# Fitting a nanobody to an antibiotic biosynthesis monooxygenase

Target, an antibiotic biosynthesis monooxygenase from Actinomycetes: MFTVLVTLDVLPERLDEFLSGIQQNARACLRHEAGCLRFDVHRSAEDPHRFHLYEIYRDRAAFEIEHRSAPHYAAWRDVAARCVRPGAHVNAFAIPAFPEDLPEIPRPSRLRRRQVVAPCTDRARTSRHTPPTGWRSCQSRSW

Starting binder, a nanobody (VHH) of 112 residues: EVQLVESGGGLVQAGGSLRLSCVASGIISSMNFMAWYRQPPGNERDWVATIKGDITGYADSVKGRFTVSRDNAKNTLYLQMNSLEPEDTATYYCWDTERKIWGQGTLVTVSS

A model of the two together, with the target as the first chain:
Amino acid sequence: MFTVLVTLDVLPERLDEFLSGIQQNARACLRHEAGCLRFDVHRSAEDPHRFHLYEIYRDRAAFEIEHRSAPHYAAWRDVAARCVRPGAHVNAFAIPAFPEDLPEIPRPSRLRRRQVVAPCTDRARTSRHTPPTGWRSCQSRSW
Amino acid sequence: EVQLVESGGGLVQAGGSLRLSCVASGIISSMNFMAWYRQPPGNERDWVATIKGDITGYADSVKGRFTVSRDNAKNTLYLQMNSLEPEDTATYYCWDTERKIWGQGTLVTVSS
């Protein structure tokens, strides 16, 4: 397992956009990345504009290659560039010191990998935009 | 504008091999950070493989059977698929991570 501990300082005027974007990214990571085992978003108890992410991946490649190549990660990077204070994105990388003691990690249903749903499940609700590639609303979209 | 066009899909028997190509057209400087995704019938797109510079990564389900490679001189991304299984049946898409564009897809059908 490969752990990523993230600290983010958010611009106060961008907090709502940040919250919407990080929630969508965390959900997409768990839904669409086979190698993402955990993605927890925590708000600092001391600073309401500071956030801590607790991310667990199957291995380093699941983070550096699968996660960072995902379309939802690209969308998240655009949100983070607008909402996170410059220089205030700090990553710490770790591995379990006691892998035998880890609790069972909740996962989305395994049907998520083979889900029979419309390809354009309602992403349009998250912001006004037509995707740059000419995709339409979820009624007619695919990706 | 850059467009991606996949080719090389078709019908193959289980245990067979196919090589997919994704050709980038238009004004392009490199295909440095590219991925293959696949969409099985009635399912969402699943990650298959990524190449970033000299580093490659694979989904567990294809590791050891599939190889991603790139020829920057030809603006072409490849996926060599060996030991194909019926579960590999899907439409295969290339994804350009930097430009945020998809190809149109190429259908691979693996019969038992």

The site was mostly helical, centered on target residues I65, E66, R68, S69 and P71. In the starting design, binder T50 and W95 hydrogen-bonded to S69, while F33 and T97 rested against it. The binder's framework supplied W47 against E66, Y37 and W102 against P71, and salt bridges from E44 to R31 and from D60 to R58.

All structures and binding outcomes here were computed, not measured. Residues are numbered sequentially along each chain, without an antibody numbering scheme. Each design was made from, and compared with, the best one so far, called the parent sequence.

## 1. F33H/T97S

Against the parent sequence, F33H/T97S was predicted to give a far poorer binder. Binder F33 in CDR1 had packed on target R68 and S69, and T97 in CDR3 on S69. Histidine is more polar than phenylalanine, and serine lacks threonine's methyl group, so both changes may have thinned the nonpolar cover around S69. No reliable pose emerged to test this.

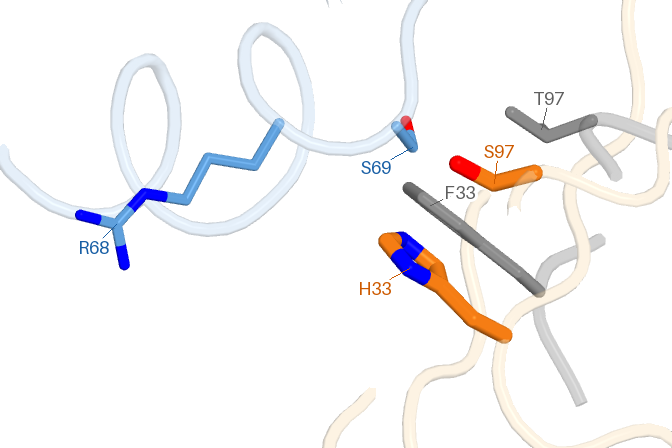
F33H/T97S beside target R68 and S69, with old side chains gray, new ones orange and target residues blue. Dashes in these pictures mark polar contacts in a single prediction; some don't hold up in repeat predictions, and the text doesn't count them.

## 2. T50W/G57T

For the T50W/G57T variant, computed binding was much weaker than the parent's. In CDR2, binder T50 had touched target I65 and hydrogen-bonded to S69, while G57 only grazed I65. Tryptophan removed the hydroxyl and added a large ring, which plausibly crowded the site. The complex could not be modeled with confidence, and the part played by G57T remained unknown.

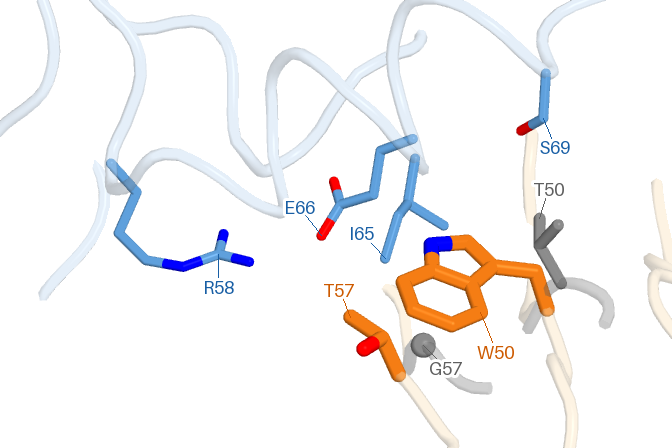
T50W/G57T with target R58, I65, E66 and S69.

## 3. G57F/T97I

G57F/T97I left the binder far weaker in the prediction, with no dependable binding geometry. Binder position 57, beside target I65, went from no side chain to an aromatic ring, and position 97, against S69, exchanged its hydroxyl for more hydrocarbon. Either might have been too bulky for its place.

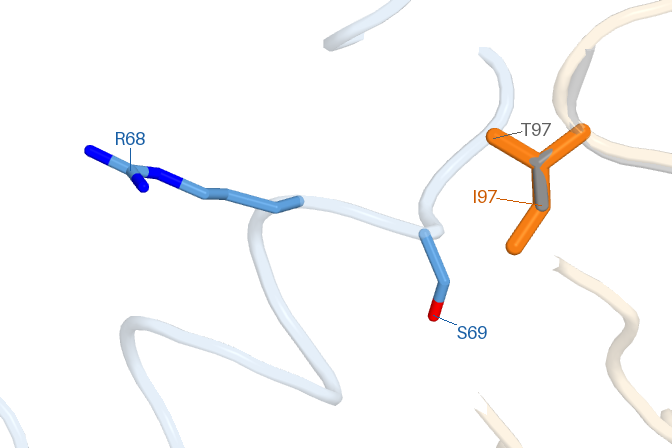
T97I near target R68 and S69.

## 4. T50S/K100V

The T50S/K100V variant was predicted to bind the target better. Binder S50 kept the hydrogen bond to target S69 but gave up threonine's packing on I65 and S69. In CDR3, V100 still touched A74, although lysine's salt bridge to D78 was gone. The pose shifted, and binder T97 gained a backbone hydrogen bond to target R77. The smaller side chains may have let the binder settle more favorably, but neither was tested alone. Both were carried forward.

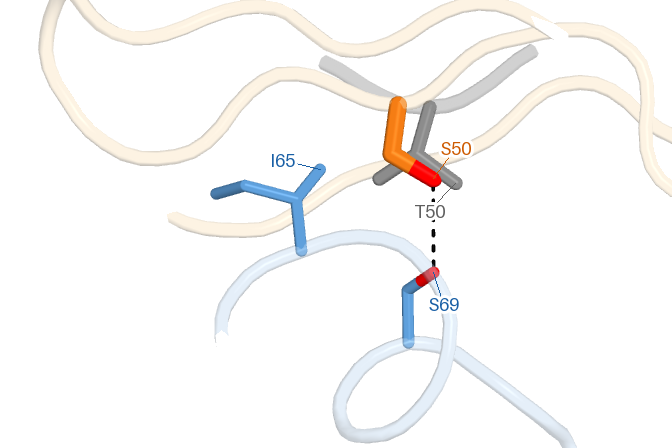
T50S beside target I65 and S69.

## 5. K52R/I55Y

Relative to the parent sequence, K52R/I55Y was predicted to yield a better binder. In CDR2, binder K52 had held its positive charge close to target R68. Arginine is also positive, but its broad guanidinium group offers more hydrogen-bond donors. R52 bonded to the backbone of E64 and R68 and packed on I65 and R68.

Binder Y55 made less contact with I65 than isoleucine had, and F33 left R68 and S69 as the pose moved. The contacts thus suggested arginine as the source of the gain, without isolating it. Both changes entered the parent sequence.

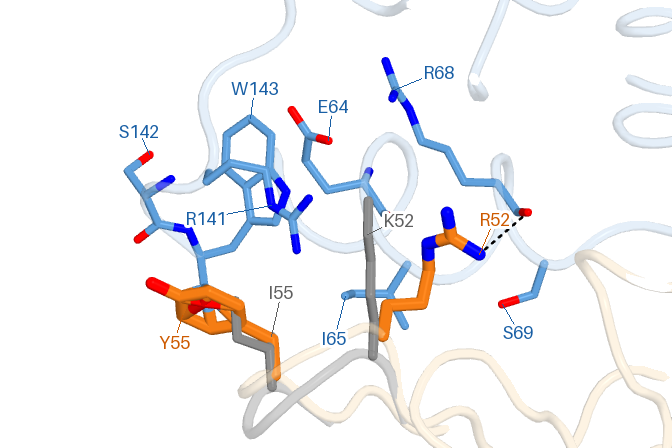
K52R/I55Y with target E64, I65, R68 and S69.

## 6. G57P/T97H

With G57P/T97H, modeled binding fell well below the parent's, and no trustworthy pose was found. Binder T97 had lain against target S69 with its backbone bonded to R77, an arrangement that an imidazole ring might disturb. Near I65, proline replaced the most flexible backbone with the most restricted, possibly distorting CDR2.

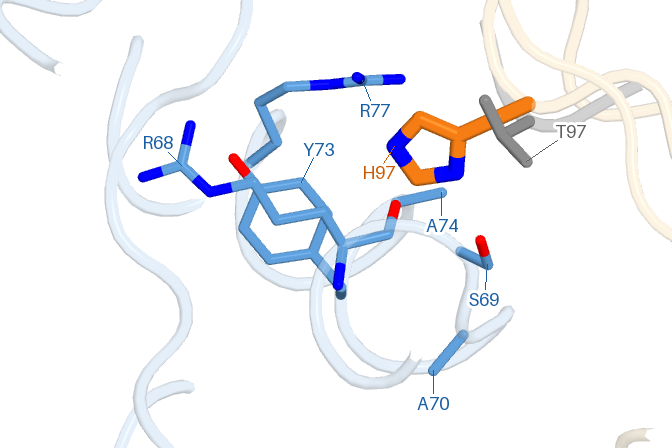
T97H among target R68, S69, A70, Y73, A74 and R77.

## 7. S50T/R52K

S50T/R52K made the binder much weaker by prediction. These reversions restored old contacts as the pose shifted: binder T50 packed on target I65 and S69, and F33 returned to R68 and S69. Binder K52 still touched I65, but it lacked arginine's backbone hydrogen bonds and again placed a like charge near R68. The recovered packing evidently did not make up for what was lost.

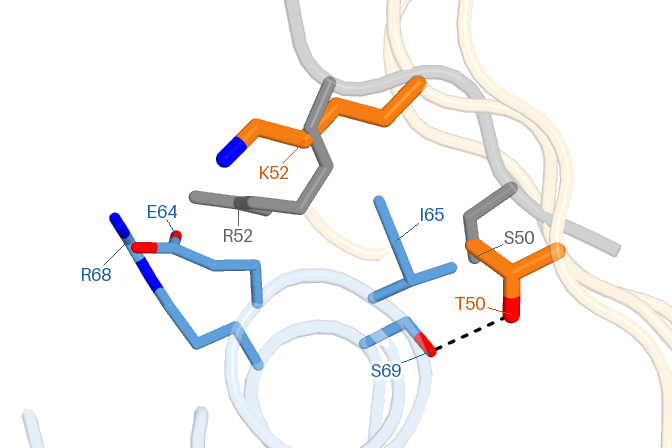
S50T/R52K with target E64, I65, R68 and S69.

## 8. G57A/T97V/E98H

As for G57A/T97V/E98H, it was expected to bind far worse. In the parent, binder E98 in CDR3 formed a salt bridge with target R77, which histidine could not reproduce. Valine kept the shape of T97, against S69, without its hydroxyl, and alanine added only a methyl at position 57. With no credible pose, the lost charge pairing was only one possible cause.

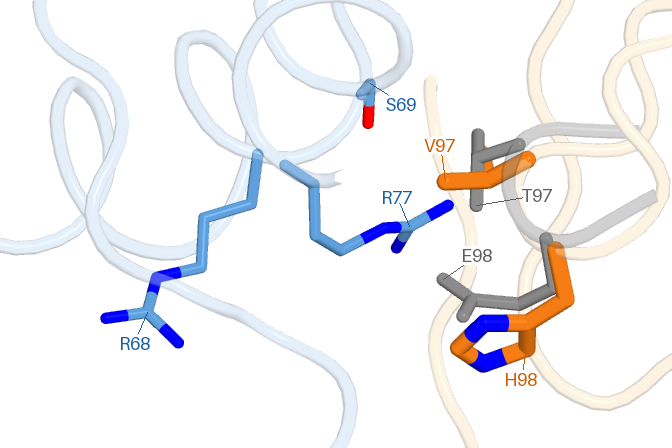
T97V/E98H near target R68, S69 and R77.

## 9. D54Q/Y55K

Compared with the parent sequence, D54Q/Y55K was predicted to be a much poorer binder, and its placement was uncertain. Binder D54 in CDR2 had no stable target contact and Y55 only brushed I65, so lost contacts did not explain the result. Removing an acid and adding a base made the loop more positive, which may have suited the neighborhood of target R68 poorly.

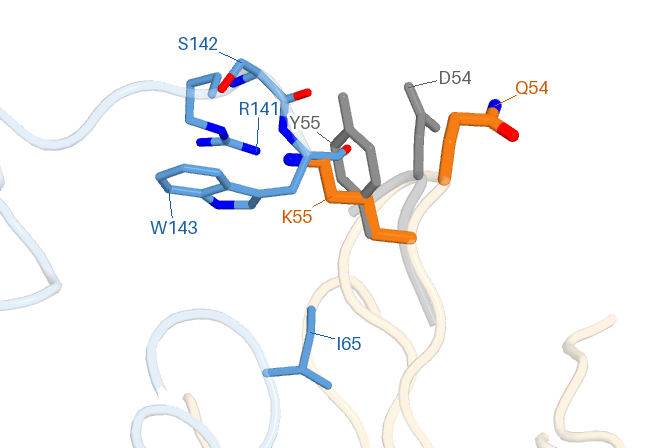
D54Q/Y55K with target I65, R141, S142 and W143.

## 10. R52L/W95L

For the R52L/W95L variant, predicted binding was on par with the parent's. Binder L52 kept the packing on target I65 and R68 without arginine's hydrogen bonds. In CDR3, L95 stayed on P71 but lost tryptophan's bond to the S69 backbone. In the shifted pose, binder V100 reached P71 as Y37 left it, and binder D60 came near the like charge of target D59.

The lost hydrogen bonds were therefore not indispensable, perhaps because leucine preserved the packing and brought no charge to R68. The parent sequence was retained.

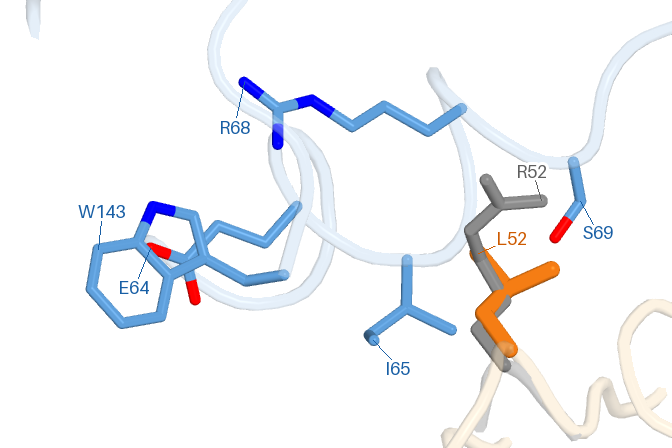
R52L with target E64, I65, R68, S69 and W143.

## 11. F33P/Y55F

F33P/Y55F left a far weaker binder in the model. Locally, both changes added contact: binder P33 packed on target R68 and S69, where F33 had merely skimmed R141, and F55 packed on I65. However, the pose moved, and binder R52 lost its packing on I65 and R68 and its bond to the R68 backbone. Its charge now sat close to that of R68, a cost that probably outweighed the new packing.

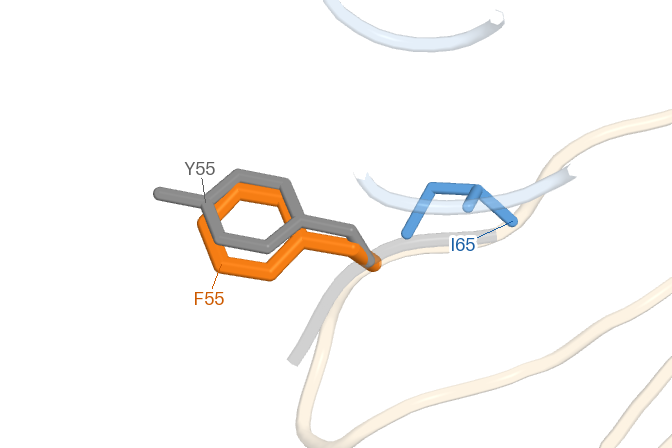
Y55F beside target I65.

## 12. S50V/R52Y/Y55A

The S50V/R52Y/Y55A variant was computed to bind much worse and had no convincing pose. At binder position 50, valine removed the hydroxyl that bonded to target S69. Tyrosine replaced the flexible R52 with a rigid ring beside I65 and R68, and alanine shortened the reach of position 55 toward I65. Their separate effects could not be distinguished.

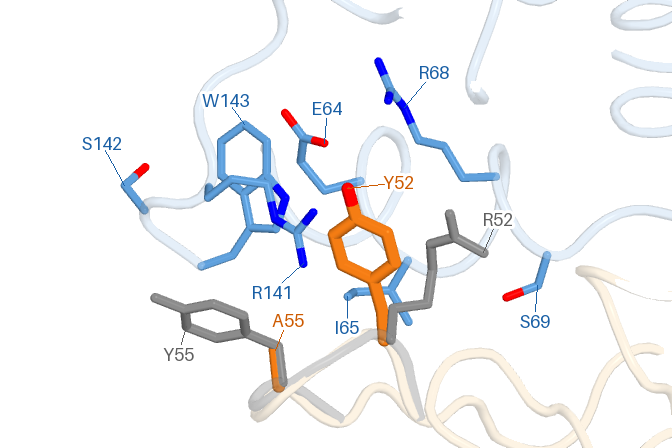
R52Y/Y55A with target E64, I65, R68 and S69.

## 13. Y55L/G57N/T97I

Against the parent sequence, Y55L/G57N/T97I was predicted to produce a far poorer binder, again without a reliable pose. Binder Y55 and G57 had both lightly touched target I65, while T97 contacted S69 and R77. Replacing G57 or T97 had accompanied large predicted losses before, which made those changes likelier causes than the leucine.

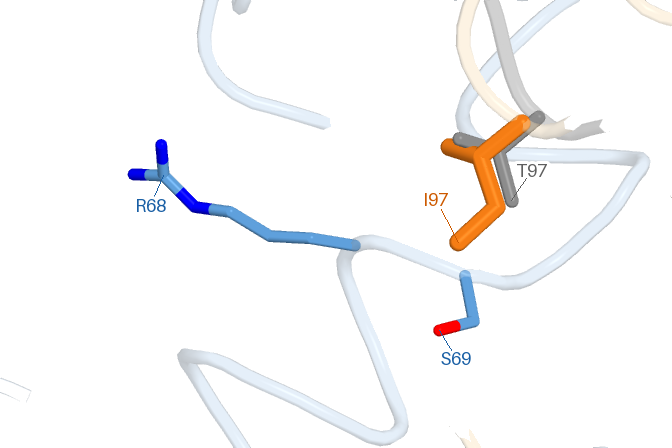
T97I near target R68 and S69.

## 14. F33Y/Y55L/T56V

With F33Y/Y55L/T56V, modeled binding was stronger than the parent's. The pose shifted, and binder L55 packed on target I65, where tyrosine had made only glancing contact. Binder V56 remained at the fringe of I65, and Y33 had no consistent target partner. A branched aliphatic side chain against isoleucine, with R52 still engaged, was the most plausible benefit, though it was not isolated. All three changes were carried forward.

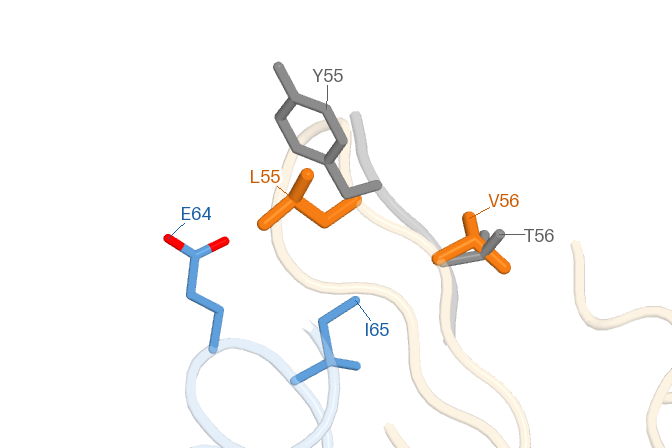
Y55L/T56V beside target E64 and I65.

## 15. S50T/E98D

S50T/E98D left the binder much weaker in predicted affinity. Binder D98, one methylene shorter than glutamate, no longer held target R77. Binder T50 kept the S69 hydrogen bond and packed on I65 and S69, but the pose shifted and both W47 and R52 of the binder lost I65. R52 also lost its bond to the R68 backbone and sat near that residue's positive charge. Either the added methyl or the shortened acid could have unsettled the interface.

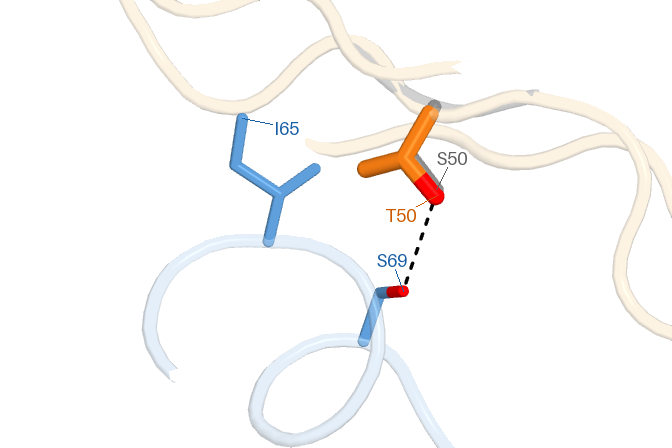
S50T beside target I65 and S69.

## 16. S50F/L55I/V56D

The S50F/L55I/V56D variant was predicted to bind far worse, and no confident placement was obtained. Binder F50 put a large ring where a small hydroxyl had met target S69, echoing the earlier tryptophan. Isoleucine altered the branching at position 55, against I65, and D56 brought a charge near that nonpolar residue. Crowding at position 50 was a reasonable but unproven explanation.

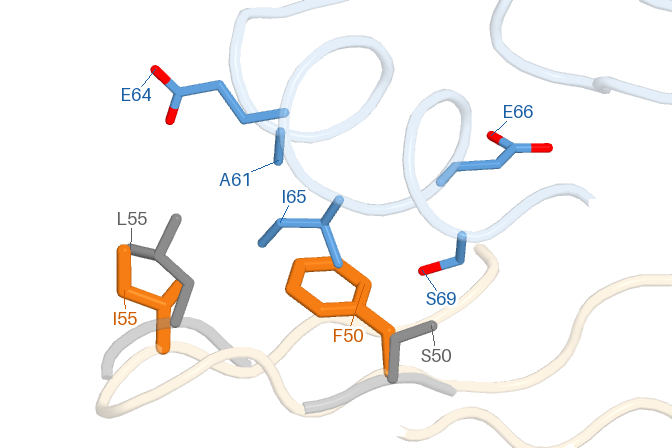
S50F/L55I with target A61, E64, I65, E66 and S69.

## What the target favored

Design 14 was the best overall. It carried F33Y/T50S/K52R/I55L/T56V/K100V relative to the start, had a confidently modeled interface, and was predicted to bind far better than the starting nanobody.

Final binder: EVQLVESGGGLVQAGGSLRLSCVASGIISSMNYMAWYRQPPGNERDWVASIRGDLVGYADSVKGRFTVSRDNAKNTLYLQMNSLEPEDTATYYCWDTERVIWGQGTLVTVSS

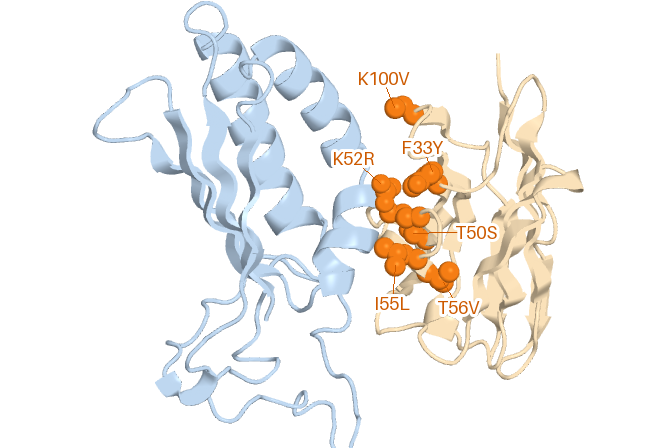
The final complex, with the target pale blue, the binder pale orange and side chains that differ from the start as orange spheres.

The predictions favored a small hydrogen-bonding side chain at binder position 50, with serine meeting target S69. At position 52 they favored arginine, packed on I65 and R68 and bonded to the target backbone, although leucine was tolerated alongside W95L. Leucine at 55 covered I65, and glutamate at 98 had the length to reach R77.

The rest of the interface came from the starting design. Binder Y37, W95 and W102 surrounded target P71, W47 lay on I65 and E66, and the acids E44 and D60 paired with R31 and R58.

The predictions argued against bulk at binder position 50, against poses that left a positive charge at 52 crowding target R68, and against replacing binder G57, T97 or E98. Those replacements always came with other changes, so each warning remained an inference. New local packing was a poor guide by itself, since it sometimes came at the expense of neighboring contacts.